# Redesigning a Minibinder Against a Cyanobacterial Nuclease-Family Protein, Step by Step

The target is a thermonuclease family protein from Cyanophyceae, possibly one domain of a longer chain: MIAIALLDLLLMVQPVQASRVVKFYDGDNMTVIQGGIKTKVSLACIDAPELKQAFGQSARKSLKAMVGNSDFSLRVLAKDRFGRLVAEVFAHDLNVNKALIEKGLAHFYSSYKNGCEGYAEAERQAQIGRLGMWRNGTDIELPNQFRKTNY

The binder, a 66-residue minibinder, began as the first incumbent: MEPFNPDLIIPISKNMSEVEFKGKRYRLTETEEKLSEGWLQEKKENDKIYLYLYLGGKYFKGVLIQ

The structures are computer models, and the effects on binding were predicted by scoring the modelled interfaces; nothing was measured.

1. The first step made two mutations in binder loops, D7P and W39F. D7 only grazed the target's V76, while W39 lay against V76, K79 and L85. The pair is predicted to be very harmful, and the starting design stayed the incumbent. The model no longer placed the binder with confidence, so no new contacts can be read. One plausible reason is that phenylalanine, smaller than tryptophan, covered less of the target's surface.

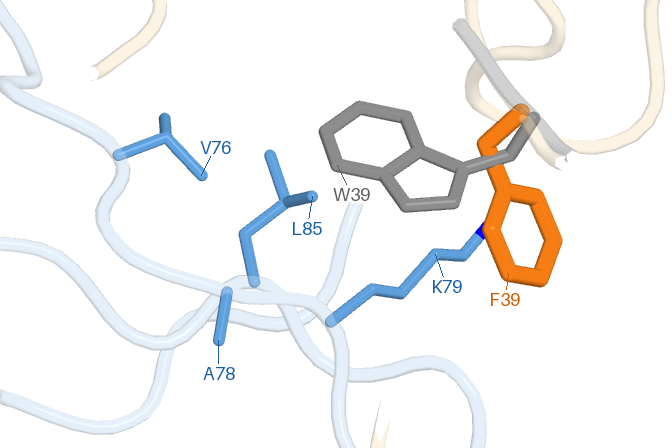
W39F near target residues V76, A78, K79 and L85, with the old side chain in gray, the new one in orange and the target in blue. Only one of the repeated predictions is pictured each time, with dashes for its possible hydrogen bonds; the discussion ignores those that don't recur across predictions.

2. Step 2 combined M1K, L8I and W39Y. M1, at the start of the chain, had no steady contact. L8, on the binder's first strand, paired backbone to backbone with V76 and also packed against it; W39 was as before. A large predicted loss followed, and the incumbent was kept. Again the binder had no trustworthy placement. Tyrosine is aromatic but smaller and more polar than tryptophan, which may have counted against it, though the three mutations cannot be separated.

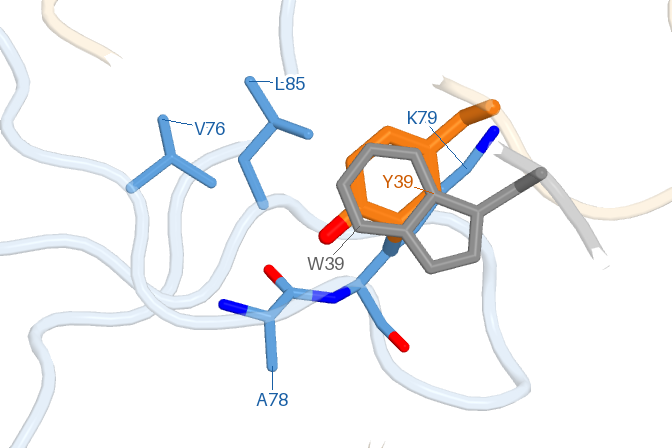
W39Y, with target residues V76, A78, K79 and L85.

3. Step 3 changed two loop residues, F4L and S13T. F4 packed on N114, and S13 lightly touched R20, Q34 and D71. Here the modelled interaction got stronger, so both mutations were carried forward into a new incumbent. L4 had no steady contact, but T13 packed on D71 and its backbone hydrogen-bonded to Q34. Threonine has one more methyl group than serine, which may have helped it settle there; how much F4L contributed is unknown.

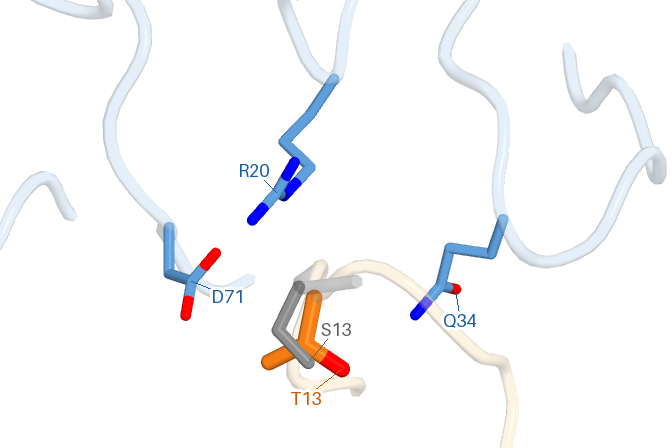
S13T, with target residues R20, Q34 and D71.

4. To this incumbent, step 4 added P6S and F60Y. P6, in a loop, brushed R75; F60, on the binder's last strand, packed on I37. The change is expected to reduce affinity greatly, and it was dropped. Yet Y60 still packed on I37, and new contacts appeared: M1 on Y112, L4 on V76, and a backbone pairing between E2 and K79. S6 touched nothing steadily, N15 lost its backbone hydrogen bond to Q34, and K58 left I37. These contacts do not account for so large a loss.

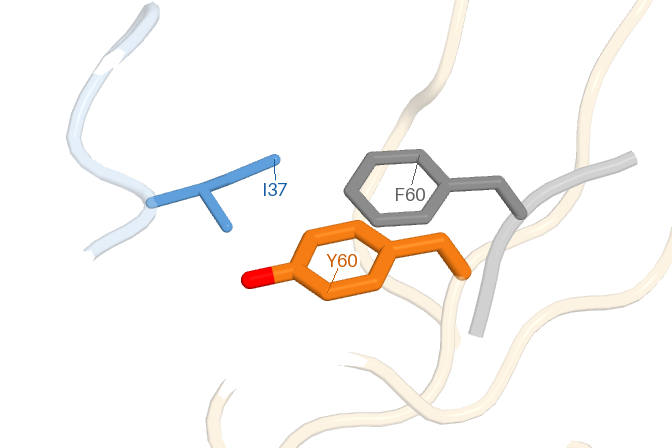
F60Y, with target residue I37.

5. Step 5 tried T13S, M16R and F60Y together. T13 held its backbone hydrogen bond to Q34 and its packing on D71, M16 packed on Q34 from the same loop region, and F60 packed on I37. The modelled interaction got weaker, by a plain margin, and the incumbent stood. S13 kept D71 but lost the bond to Q34, whereas R16 gained a backbone hydrogen bond to Q34. Y60 stayed on I37, M1 reached Y112, and I12 lost V32. Serine's smaller side chain may have anchored the loop less well.

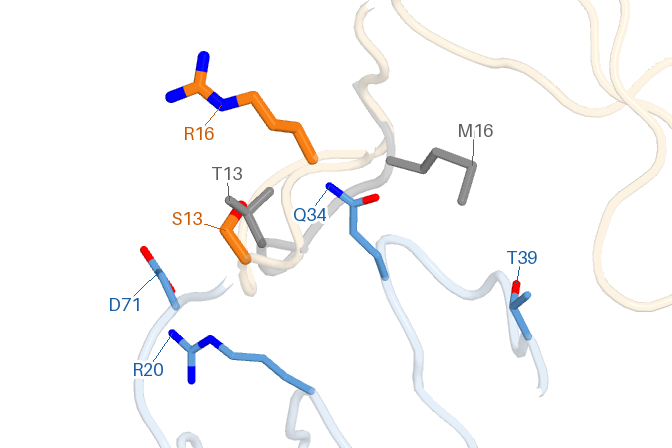
T13S and M16R, with target residues R20, Q34, T39 and D71.

6. Step 6 brought D7P back, now with S17P and E32K. All three sites are in loops, and none of the old residues had a steady contact. This set is predicted to be helpful, a plain gain, and all three mutations were carried forward. P7 packed on R75 and L77, and P17 on Q34. P3 now met Y112, L4 paired through its backbone with L77, and I9 packed on R75, while L8, M16 and K58 each lost a packing contact. The prolines probably helped by putting nonpolar surface against the target. K32 still touched nothing, so its share is unexplained.

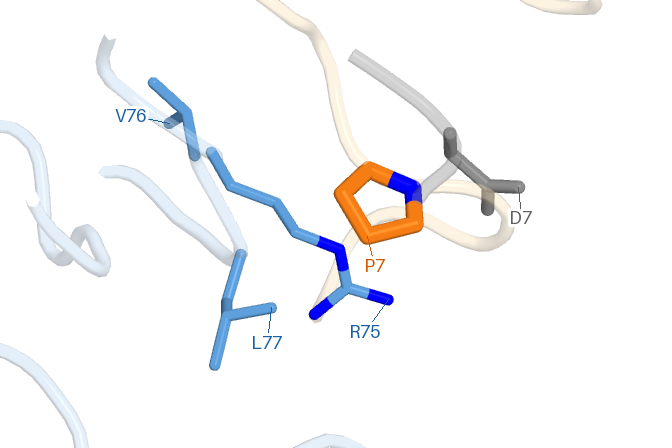
D7P, with target residues R75, V76 and L77.

7. Step 7 placed L8H, Y54H and F60L in the new incumbent. L8 paired with V76 through its backbone, Y54, on a neighbouring strand, hydrogen-bonded to K79 through its backbone, and F60 packed on I37. The set is predicted to be very harmful and was discarded. The model lost confidence in where the binder sat, so the new contacts are unknown. Histidine is more polar than leucine, a possible handicap beside V76.

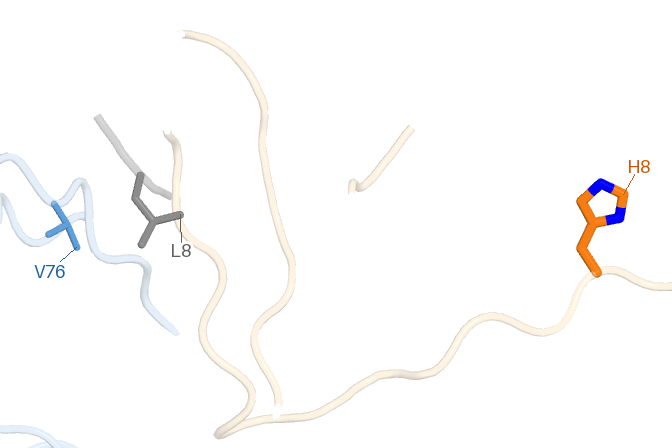
L8H laid onto the earlier design's pose, with target residue V76.

8. Step 8 paired L8I with I12A, both on the first strand. L8 kept its backbone pairing with V76; I12 packed on R20, F72 and L74 and paired through its backbone with F72. The result was a predicted loss, plain rather than large, and the incumbent remained. I8 kept the pairing and packed on V76 as well. A12, however, touched only D71 and F72 and lost its pairing, and P11 and T13 lost their hydrogen bonds to Q34. I10 gained contacts with Q34 and L74. Alanine is probably too small to fill isoleucine's place.

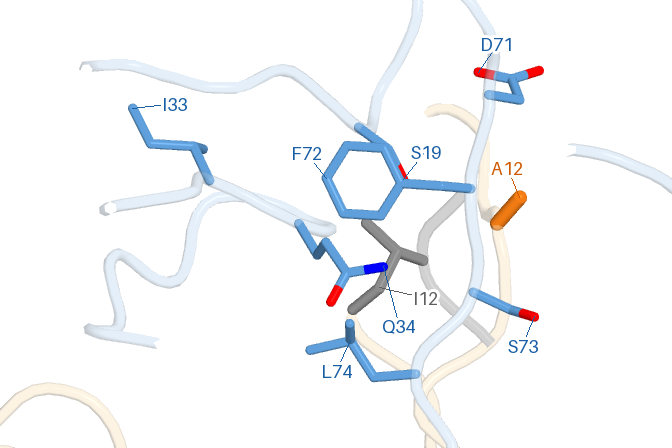
I12A, with target residues S19, I33, Q34, D71, F72, S73 and L74.

9. Step 9 made L55G and F60Y, on two neighbouring strands. L55 packed on L85 and F60 on I37. Affinity is expected to fall sharply, so neither mutation was kept. G55 merely grazed K79, while Y60 held on to I37. W39 lost V76 and P11 lost its bond to Q34, against gains by I10 on L74, L28 on I37 and a K14 backbone pairing with A18. Glycine has no side chain to replace leucine's greasy contact, a likely part of the cost.

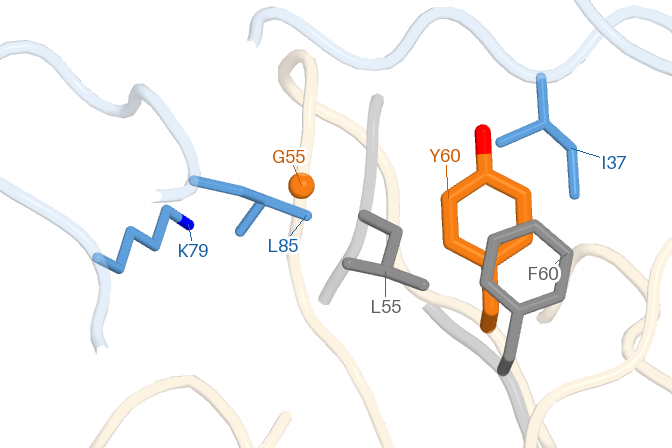
L55G and F60Y, with target residues I37, K79 and L85.

10. Step 10 introduced P3H, I12K and P17S. P3 packed on Y112, I12 on R20, F72 and L74 with its backbone pairing to F72, and P17 on Q34. The modelled interaction became much weaker, and the incumbent survived. H3 still met Y112, and S17's side chain hydrogen-bonded to the backbone of G35. K12 kept F72 and touched D71, but its pairing was gone, as were the contacts of T13. A charged lysine probably suits this largely greasy spot poorly.

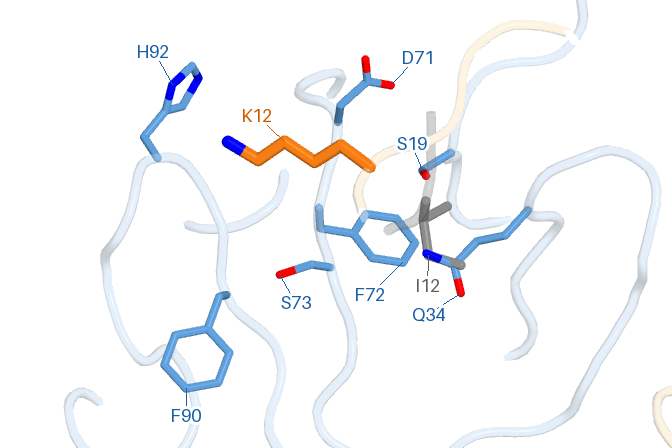
I12K, with target residues S19, Q34, D71, F72, S73, F90 and H92.

11. Step 11 combined P3G, L4Q and I12V. P3 packed on Y112; L4 packed on V76 and L77 and paired with L77 through its backbone; I12 was as in the previous step. This is predicted to be harmful, though not among the largest losses, and the incumbent was unchanged. V12 kept every contact of I12. G3 touched nothing steadily, and Q4 swung its contacts to N114, where its side chain hydrogen-bonded to the backbone. Trading greasy leucine for polar glutamine is the likelier problem, but the set does not prove it.

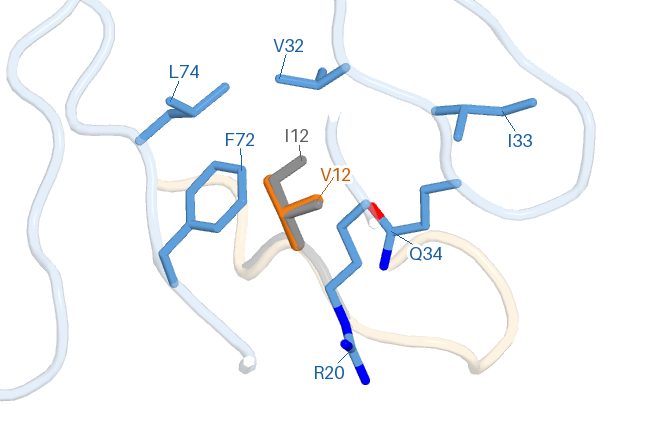
I12V, with target residues R20, V32, I33, Q34, F72 and L74.

12. Step 12 returned three positions to their starting residues: L4F, T13S and P17S. L4 touched V76 and L77, T13 held Q34 and D71, and P17 packed on Q34. A large predicted loss resulted, and the reversions were rejected. F4 kept only its backbone pairing with L77, S13 kept both of its contacts, and S17 had none that was steady. L8 gained packing on V76. The lost nonpolar contact of P17 may have mattered, but the three effects are not isolated.

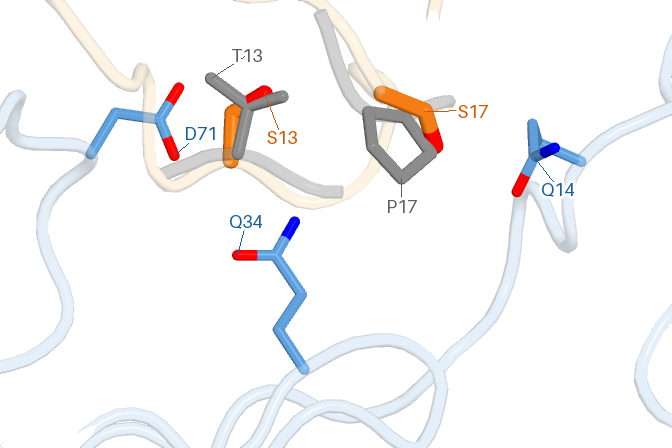
T13S and P17S, with the old binder laid onto the new pose and target residues Q14, Q34 and D71.

13. Step 13 tested L8Y, I10V and F60V. L8 paired with V76; I10, also on the first strand, paired with L74 through its backbone and packed on V76; F60 packed on I37. The combination is predicted to be very harmful, leaving the incumbent in place. No reliable pose emerged, so the contacts cannot say which mutation was at fault. Tyrosine's bulk on the paired strand is one possible cause.

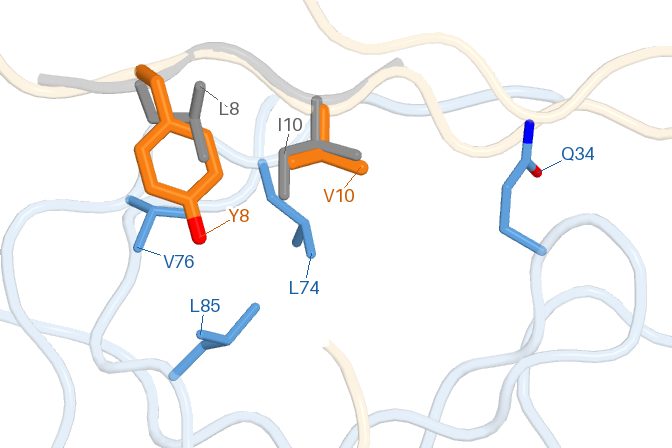
I10V and L8Y, with target residues Q34, L74, V76 and L85.

14. Step 14 joined P3G, I12N and L55F. P3 packed on Y112, I12 on R20, F72 and L74, and L55 on L85. Affinity is expected to drop heavily, and the incumbent held. The binder shifted on the target. F55 reached both I37 and L85, but G3 made only faint contact, N12 kept just D71 and F72, and T13 lost both its contacts. Polar asparagine was probably a poor substitute for isoleucine.

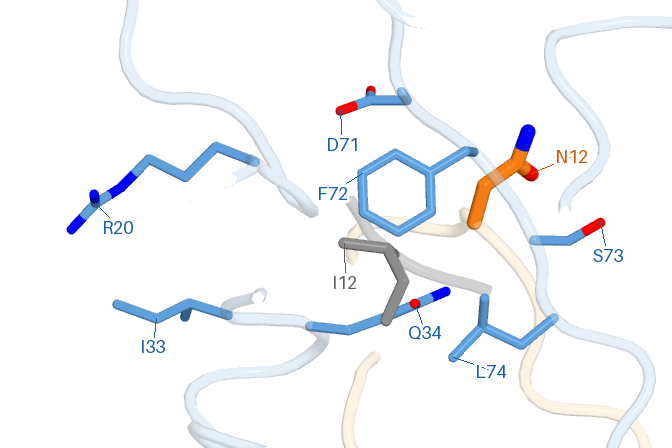
I12N, with target residues R20, I33, Q34, D71, F72, S73 and L74.

15. Step 15 made N15L, Y54W and L55W. N15, in a loop, barely met Q34; Y54 hydrogen-bonded to K79 through its backbone; L55 packed on L85. The modelled interaction got much weaker, and the set was abandoned. L15 and W54 behaved like their predecessors. W55 packed on I37 and hydrogen-bonded to T39 but gave up L85, while P11 lost its bond to Q34 and I12 lost R20. Tryptophan's size may have disturbed the fit.

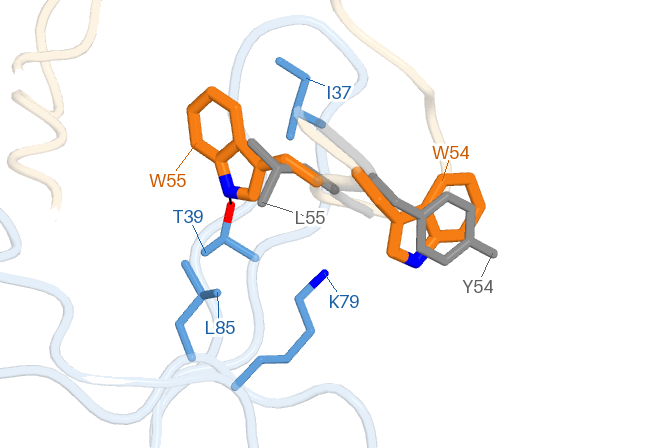
L55W and Y54W, with target residues I37, T39, K79 and L85.

16. Step 16 paired I10F with T13R. I10 was paired with L74 and packed on V76; T13 held Q34 and D71. A large predicted loss was the outcome, and the incumbent stayed. R13 kept both contacts. F10 kept its pairing and packed on Q34 and L74, but no longer on V76, and P11 lost its bond to Q34. Phenylalanine may be too bulky for this position.

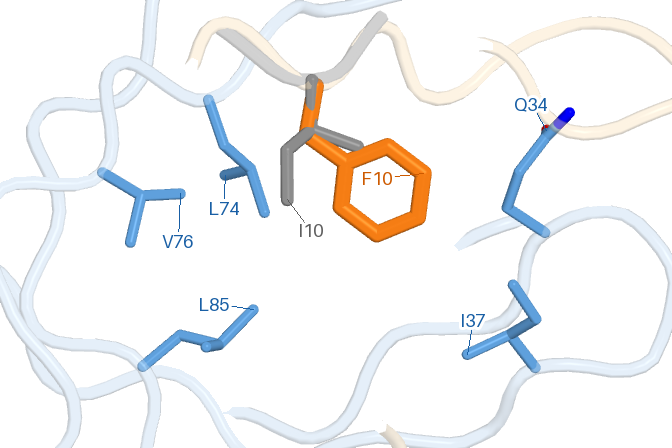
I10F, with target residues Q34, I37, L74, V76 and L85.

17. Step 17 combined L4E, L8I and K14R. L4 packed on V76 and L77, L8 paired with V76, and K14, in a loop, lightly touched A18, R20 and D71. The set is predicted to be very harmful and was not adopted. I8 again packed on V76, but E4 only skimmed K113 and N114, I9 lost R75, and R14 pressed on R20, which carries the same charge. The charged glutamate probably could not replace leucine's greasy contact.

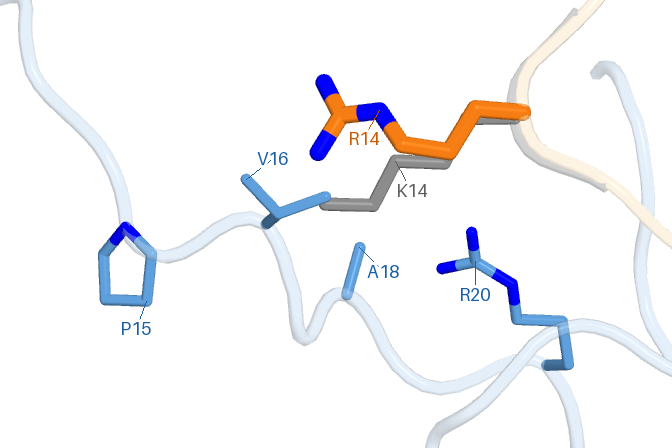
K14R, with target residues P15, V16, A18 and R20.

The overall best was therefore the design from step 6, carrying F4L, S13T, D7P, S17P and E32K. It is predicted to bind far more strongly than the starting design: MEPLNPPLIIPITKNMPEVEFKGKRYRLTETKEKLSEGWLQEKKENDKIYLYLYLGGKYFKGVLIQ

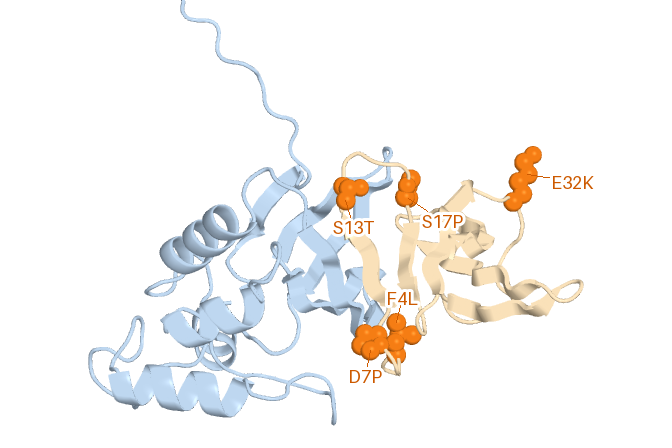
The whole final complex, with the target in pale blue, the binder in pale orange and the side chains that differ from the start as orange spheres.

What does this target want from a binder? The predictions favor a first strand whose backbone pairs with the target's F72, L74 and V76 through I12, I10 and L8. At position 12 they favor a greasy side chain of isoleucine's size: sets with alanine, lysine or asparagine there lost contacts and scored worse, while valine kept the contacts in a set that still lost. Position 10 also favored isoleucine over valine or phenylalanine, though always in mixed sets.

Around this strand, the predictions favor nonpolar loop residues: leucine at 4 against V76 and L77, proline at 7 against R75 and L77, and proline at 17 against Q34. Threonine at 13, near Q34 and D71, appeared in the gains; serine or arginine there appeared only in losing sets, even where the contacts survived. W39 on V76, K79 and L85, L55 on L85 and F60 on I37 are best left alone, since every set that changed them lost, although no mutation was tested singly.

What to avoid, on these predictions, is polar or charged side chains at 4 and 12, loss of the side chain at 55, and bulk forced onto the paired strand. Nor is an added contact a promise of tighter binding: several losing sets gained some.